The target is methylated-DNA--protein-cysteine methyltransferase from Bacillota, possibly a single domain of it.

Target sequence: MKQRTIKTTVSRLNLVEENGALIELNFVDATVSYHDNTPLLLQAEKEILEYMNGSRKEFTIPLQVEGTSFQKDVWNAMLQIPYGEVRSYGEIAKMIQRPKSCRAVGNACNKNPIAILIPCHRVIASNHKLGGFGCGADNKIRLHEIENIKL

Starting nanobody, numbered sequentially along the chain: QVQLVESGGGLVQAGGSLRLSCAVSGRTSRLLAAGWFRQAPGKEREFVATINWRSGKTLYADSVKGRFTISRDTAKNMVFLQMNSLKIEDTALYYCAVTFVSSVDVSPDEDEYSYWGQGTQVTVSS

A model of the two together, with the target as the first chain:
Amino acid sequence: MKQRTIKTTVSRLNLVEENGALIELNFVDATVSYHDNTPLLLQAEKEILEYMNGSRKEFTIPLQVEGTSFQKDVWNAMLQIPYGEVRSYGEIAKMIQRPKSCRAVGNACNKNPIAILIPCHRVIASNHKLGGFGCGADNKIRLHEIENIKL
Amino acid sequence: QVQLVESGGGLVQAGGSLRLSCAVSGRTSRLLAAGWFRQAPGKEREFVATINWRSGKTLYADSVKGRFTISRDTAKNMVFLQMNSLKIEDTALYYCAVTFVSSVDVSPDEDEYSYWGQGTQVTVSS
């Protein structure tokens, strides 16, 4: 397990790699400081910094996540939301062919282990309201600003 | 949005060969893995083969090792299954499946795959 903490214009982020894939990306405070320099972590840092400055819209970093099959269906669906677009919890529920599962979709979005790269910030409440975000509403607003998302 | 279309199924004599294709369309930039599964009438769907999209690492069911070869064309977003030395037991509806997230780089577990095709029928006769 290798880790790298980076500072960005939005927040301080901690990256966790295992077996050649990113397994976690977390918003962290100043008490977290890791300095591993693997090729994957350095590439991830580069891509995230490019995203934060508006020059990157798609990521290439391989992801590996643990979760239930339902959670993985939700996270797979979130990866289909294009940069600068949003989907409601209900729309995600329809995308995974479980239209009655809106609350469970919200719970799965909140359990997203790899923020930003699995774009839970692109998921909103059904009335065009911001909704919840496991990393805090301020961070969601900042990510929306980067992508020019207007609710 | 992501769509999978299988082709290449059909009727073939035991000992013969068949090549299945799966075209993956839509937003494919983060494709992680692709696999083939099969379901015979009255049986549970079972794993056949999977391939990691980036590395090309493969995993096969024991029942098909040495006879089947999975491959992919990353430029065309195609997945293939070359099936040689076909047996009557290989008769099934064959599904292509893909995922953009997984707990491992290659997995035989169908629960790791979130997008599925409609399937293509392979029938092996004696």

All structures and binding effects described here were computed, and none was measured.

## Design 1: R54V+F100L+S103G

The starting nanobody, the first reference, had no reliably modelled position on the target, so its Arg54 in CDR2 and Phe100 and Ser103 in CDR3 had no known partners. With R54V+F100L+S103G, predicted binding was weaker. The placement remained uncertain, leaving no contacts to explain why.

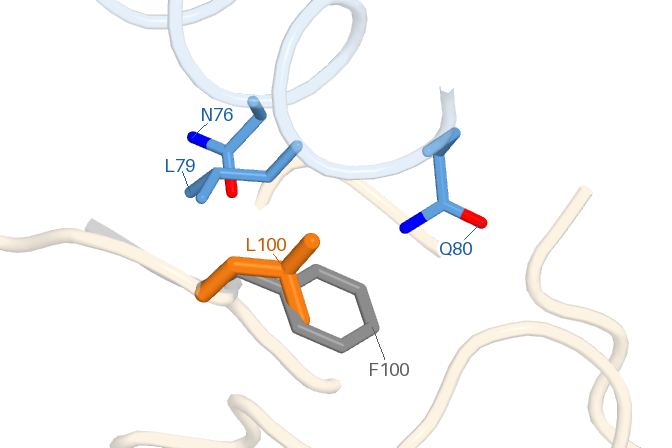
F100L near the target's Asn76, Leu79 and Gln80, with the old side chain gray, the new one orange and target residues blue. In every panel, a dashed line is a polar contact in that particular model; the discussion ignores those that don't recur across predictions.

## Design 2: Y115V

Y115V swapped an aromatic ring in CDR3, also without defined contacts, for a small branched side chain. This was expected to hurt, and no convincing binding mode emerged.

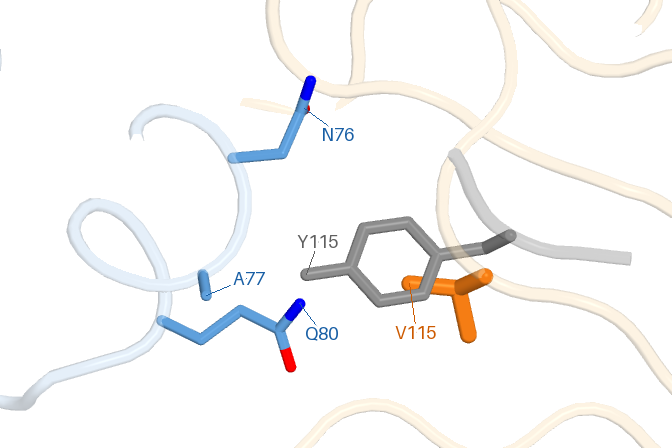
Y115V beside the target's Asn76, Ala77 and Gln80.

## Design 3: S114N

Next door, S114N replaced the unplaced hydroxyl of Ser114 with an amide. The modelled interaction got weaker, again with no dependable contacts to interpret.

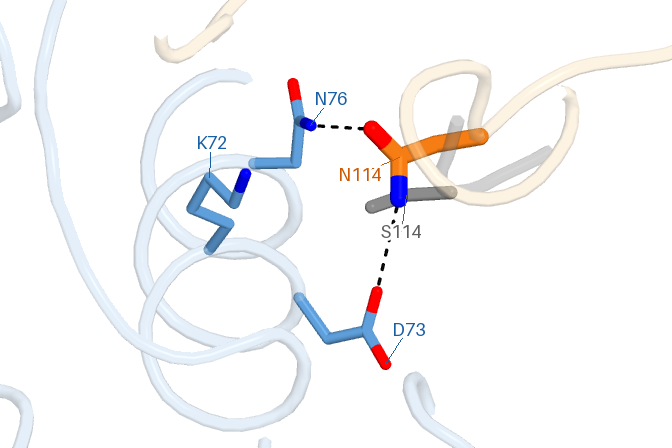
S114N with the target's Lys72, Asp73 and Asn76.

## Design 4: F100Y+D111Y

F100Y+D111Y put tyrosines at two CDR3 positions with no established partners. The result was a predicted loss, and the nanobody still did not settle on a site.

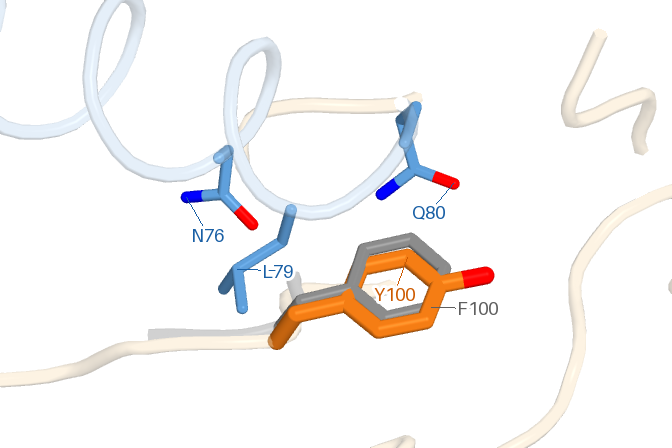
F100Y near the target's Asn76, Leu79 and Gln80.

## Design 5: F100S+D105Q+S114H

F100S+D105Q+S114H removed a ring and a negative charge from the unanchored CDR3 and added a histidine. This design was expected to be a weaker binder. Its position was too uncertain to suggest a cause.

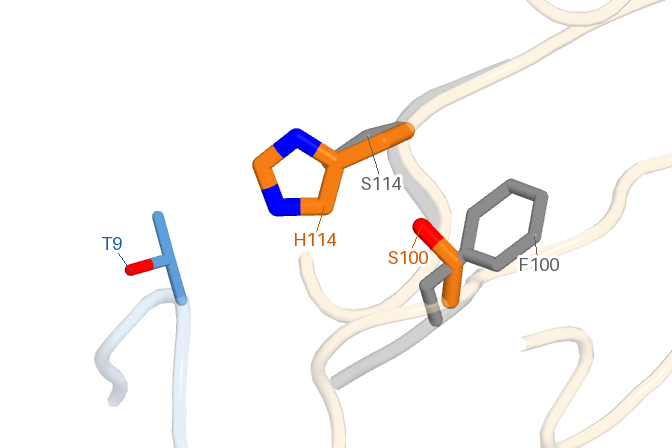
S114H and F100S with the target's Thr9, the old binder overlaid on the new pose.

## Design 6: R30N

R30N shortened and neutralized Arg30 in CDR1, which likewise had no assignable contacts. Predicted binding was far stronger, and this design became the reference.

The nanobody now had a well-defined position, with Asn30 hydrogen-bonded to the backbone of the target's Ile61. A short amide suits exposed backbone, and it probably fitted against this loop where a long, charged arginine could not.

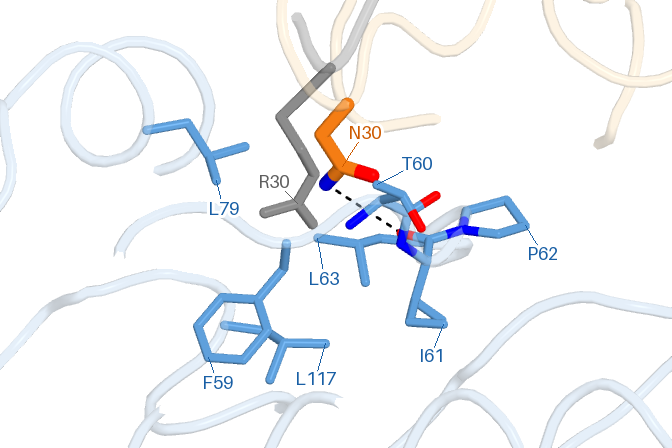
R30N beside the target's Phe59 through Leu63, Leu79 and Leu117.

## Design 7: Y115L

In the new reference, Tyr115 rested on the target's Asn76 and hydrogen-bonded to the backbone of Asn76 and Ala77. Y115L made the modelled interaction weaker.

Leucine lay against the target's Gln80 but could form neither bond. The binder's Phe100 gained packing, while its Arg27 and Leu32 lost contacts. Tyrosine's reach and hydroxyl seem to matter along this helix.

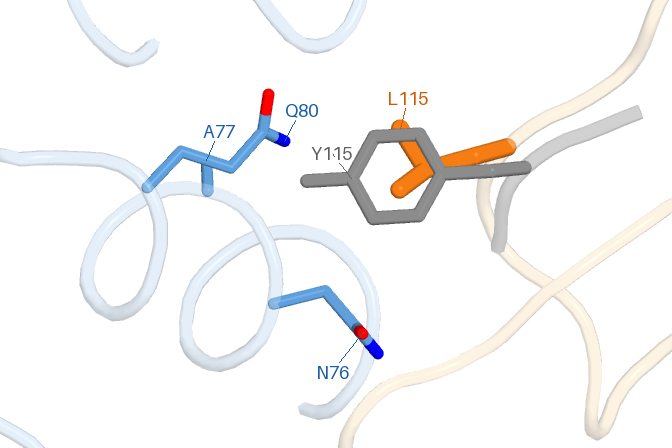
Y115L beside the target's Asn76, Ala77 and Gln80.

## Design 8: R54P+S114N

Arg54 leaned on the target's Pro62, while Ser114 touched and hydrogen-bonded to its Asp73 and Asn76. R54P+S114N left predicted binding essentially unchanged, so the reference stayed.

Pro54 still met Pro62, and Asn114 kept both hydrogen bonds, suggesting that the replacements did much the same jobs. The binder's Arg27 traded its salt bridge to the target's Glu58 and its bonds to Gln80 for contact with Leu79.

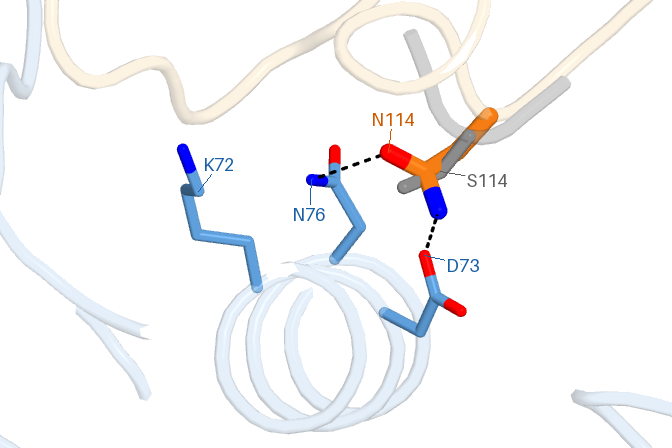
S114N with the target's Lys72, Asp73 and Asn76.

## Design 9: V101Y

Val101 in CDR3 nestled among the target's Leu63, Val65 and Lys72. With V101Y, the nanobody was expected to be a much weaker binder. It no longer had a reliable placement, probably because tyrosine was too large for this mostly nonpolar recess.

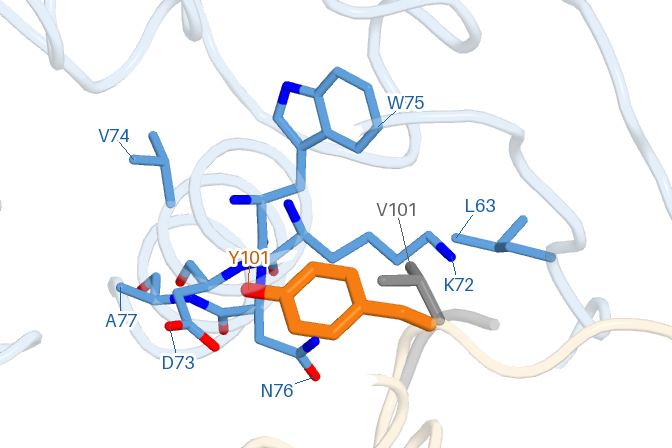
V101Y overlaid on the earlier pose, with the target's Leu63 and Lys72 through Ala77.

## Design 10: R54P+V101L+S103G

R54P+V101L+S103G altered the Pro62 contact, the recessed valine and Ser103, whose backbone bonded to the target's Gln64. A large predicted loss followed.

Leu101 reached the target's Leu63, Val65 and Trp75, and Gly103 kept the backbone bond. However, Pro54 lost steady contact and CDR1 shifted, with Asn30 bonding to the target's Phe59 instead of Ile61. Since R54P was tolerated in design 8, a bulkier residue 101 or a more flexible residue 103 is the likelier cause.

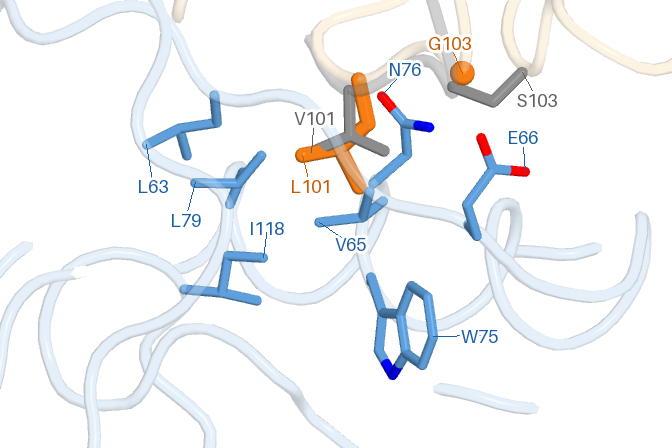
V101L and S103G among the target's Leu63, Val65, Glu66, Trp75, Asn76, Leu79 and Ile118.

## Design 11: L32Y+R54P+S114N

This design combined the pair from design 8 with L32Y in CDR1, where leucine touched only the target's Pro62. Predicted binding was stronger, and all three substitutions entered the reference.

Tyr32 spread across the target's Pro62, Leu63 and Gln64 and hydrogen-bonded to Gln64, while Asn30 added a bond to the Phe59 backbone. Because the pair alone was neutral, the gain points to L32Y, whose broad ring probably covered the loop better.

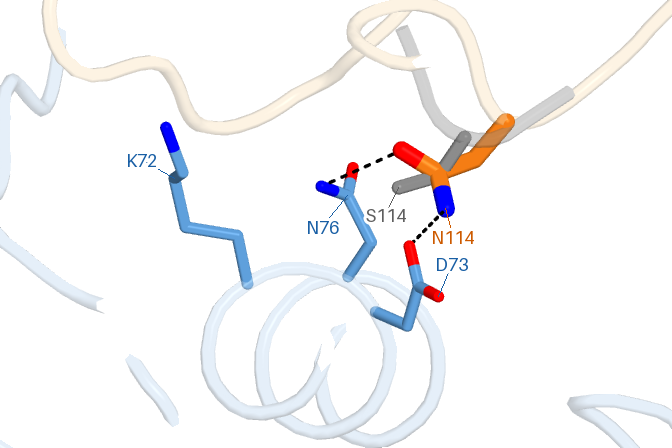
S114N with the target's Lys72, Asp73 and Asn76.

## Design 12: E112K

Glu112 in CDR3 formed a salt bridge with the target's Lys72. Reversing its charge with E112K was expected to hurt. Lys112 found no lasting partner, and the binder's Ser103 lost a bond to the target's Val65 backbone. The broken ion pair, perhaps with repulsion between the lysines, is the likely reason.

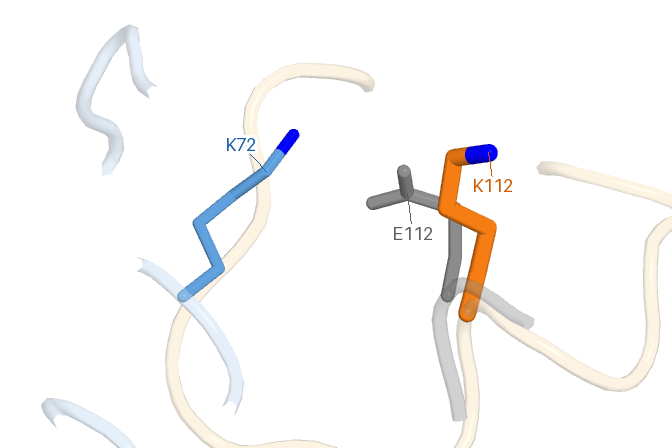
E112K and the target's Lys72.

## Design 13: S103D

Ser103 hydrogen-bonded to the target's Gln64, Lys72 and Val65 backbone. With S103D, the modelled interaction got weaker.

Aspartate kept the Gln64 bond and formed a salt bridge with Lys72, but the Val65 bond disappeared, as did the binder's Val101 packing on Val65. A carboxylate cannot donate a hydrogen bond as serine can, and this one lay against the target's acidic Glu66. Those costs apparently outweighed the new ion pair.

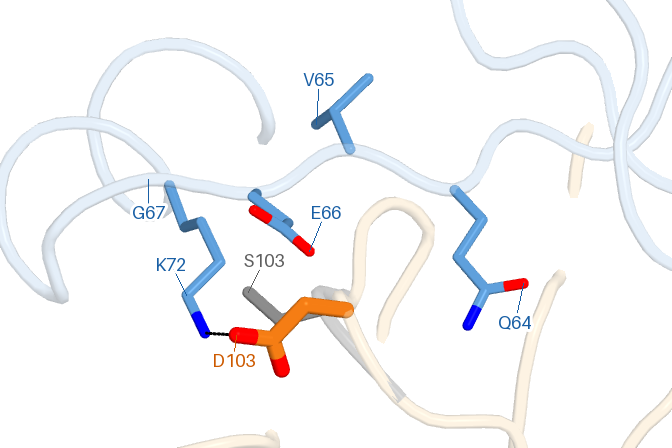
S103D with the target's Gln64 through Gly67 and Lys72.

## Design 14: N30I+S102F+S103E

N30I+S102F+S103E replaced three small polar residues. Asn30 bonded to the backbone of the target's Phe59 and Ile61, Ser102 paired backbone to backbone with its Val65, and Ser103 made the bonds just described. Predicted binding was far weaker.

The defined placement vanished. Lost hydrogen bonds and added bulk could both have contributed, and the substitutions cannot be judged separately.

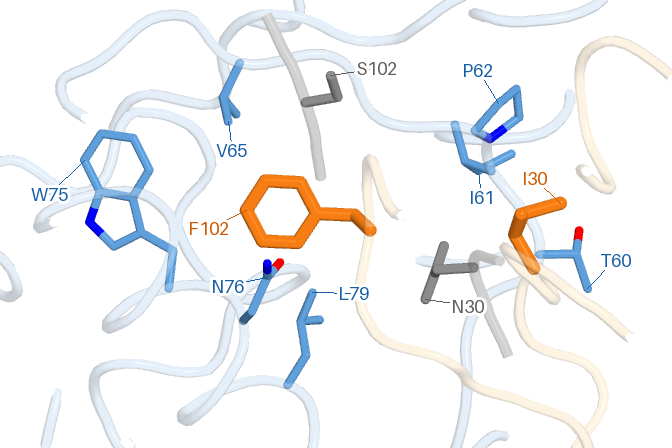
N30I and S102F with the target's Thr60, Ile61, Pro62, Val65, Trp75, Asn76 and Leu79.

## Design 15: Y32L+F100V

Y32L+F100V removed the ring covering the target's Pro62 through Gln64 and shrank Phe100, whose backbone bonded to the target's Asn76. This brought a large predicted loss and an uncertain position.

Design 8 differed only in keeping Phe100 and had stayed in place, which implicates F100V beyond the cost of losing Tyr32. A branched valine may have disturbed the shape of CDR3.

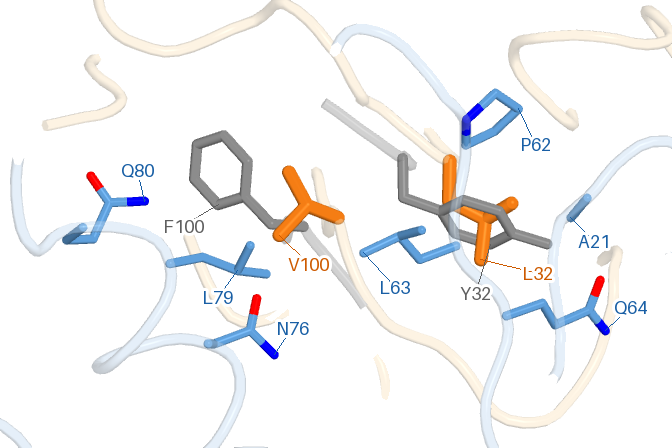
Y32L and F100V with the target's Ala21, Pro62, Leu63, Gln64, Asn76, Leu79 and Gln80.

## Design 16: Y32P

Y32P alone replaced the same ring and its bond to the target's Gln64. The design was expected to be a much weaker binder and could not be placed reliably. Leucine had been workable here, so proline probably did more than shrink the contact, perhaps distorting the CDR1 backbone.

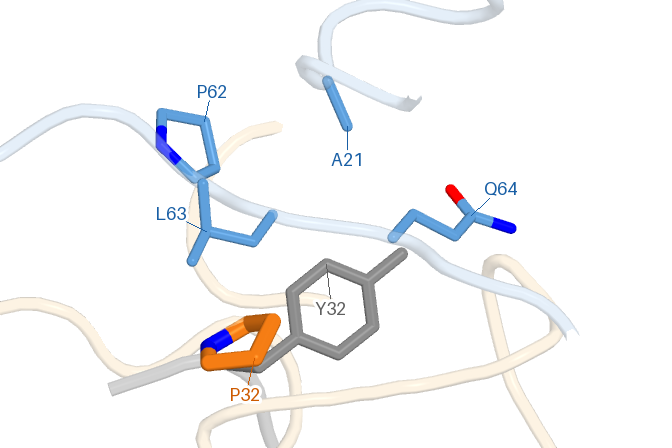
Y32P near the target's Ala21, Pro62, Leu63 and Gln64.

## Design 17: R27S+F100I+S103D

Arg27 in CDR1 lay against the target's Leu79 and Gln80 and bonded to the Leu79 backbone, while Phe100 and Ser103 held their earlier bonds. With R27S+F100I+S103D, the modelled interaction got far weaker.

No dependable binding mode remained. S103D alone had been milder, so shortening residue 27, branching residue 100 or both probably added to the damage.

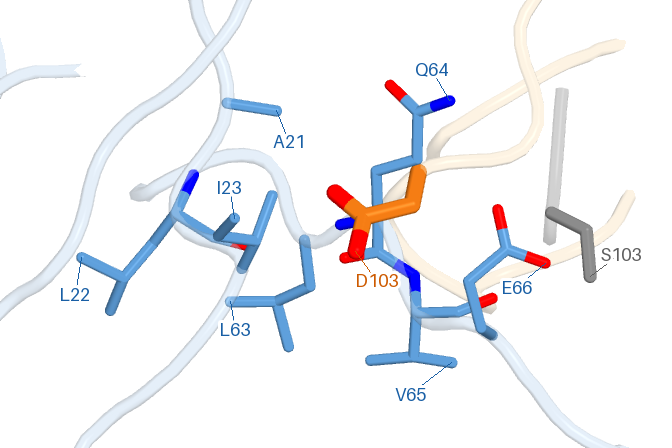
S103D overlaid on the earlier pose, with the target's Ala21 through Ile23 and Leu63 through Glu66.

## Design 18: T99V+E110P

In CDR3, Thr99 hydrogen-bonded to the target's Asn76, and Glu110 had no consistent partner. T99V+E110P produced a predicted gain and was kept.

Val99 only grazed Asn76, and Pro110 made no steady contact. The binder's Val101, however, gained packing on the target's Trp75 and Leu79, although Tyr32 lost its Gln64 bond, Asn30 its Phe59 bond and Arg27 its packing on Leu79. The pair may have shaped CDR3 to seat Val101 better, but neither substitution was tested alone.

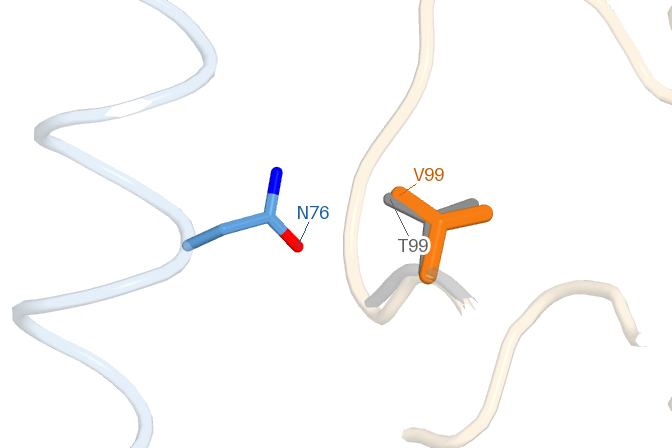
T99V beside the target's Asn76.

## What the target wants

The best design was design 18, carrying R30N+L32Y+R54P+T99V+E110P+S114N. It had a confidently modelled interface and was expected to be a far stronger binder than the start.

Final sequence: QVQLVESGGGLVQAGGSLRLSCAVSGRTSNLYAAGWFRQAPGKEREFVATINWPSGKTLYADSVKGRFTISRDTAKNMVFLQMNSLKIEDTALYYCAVVFVSSVDVSPDPDEYNYWGQGTQVTVSS

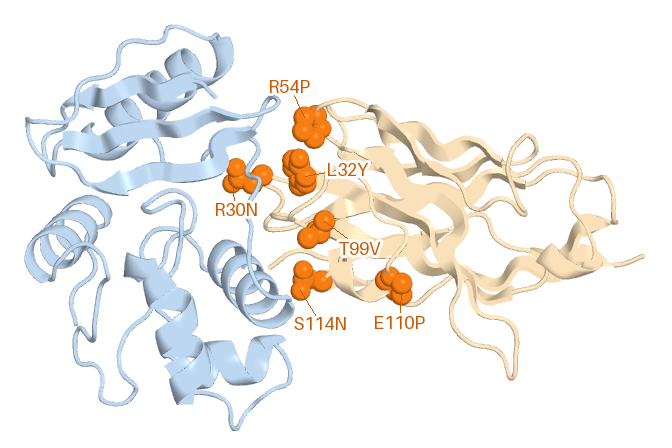
The final complex, with the target pale blue, the binder pale orange and the substituted side chains as orange spheres.

The predictions favor a compact hydrophobic residue at binder position 101, where valine fitted among the target's Leu63, Val65, Trp75, Asn76, Leu79 and Ile118. Along the target's neighboring loop, they favor a short amide at 30 for the Ile61 backbone, an aromatic ring at 32 over Pro62 and Leu63, and serines at 102 and 103 bonding to Val65.

On the target's helix, they favor an acid at binder position 112 opposite Lys72, a small polar residue at 114 for Asp73 and Asn76, and tyrosine at 115 for the Asn76 backbone. Keeping the binder's Phe100 and Arg27 also looks prudent, though neither was changed alone.

They disfavor arginine at 30, proline at 32, bulk at 101, aspartate at 103, a positive charge at 112 and aliphatic replacements at 115. Overall, the modelled site rewards a snug nonpolar center surrounded by hydrogen bonds, many of them to the target's backbone.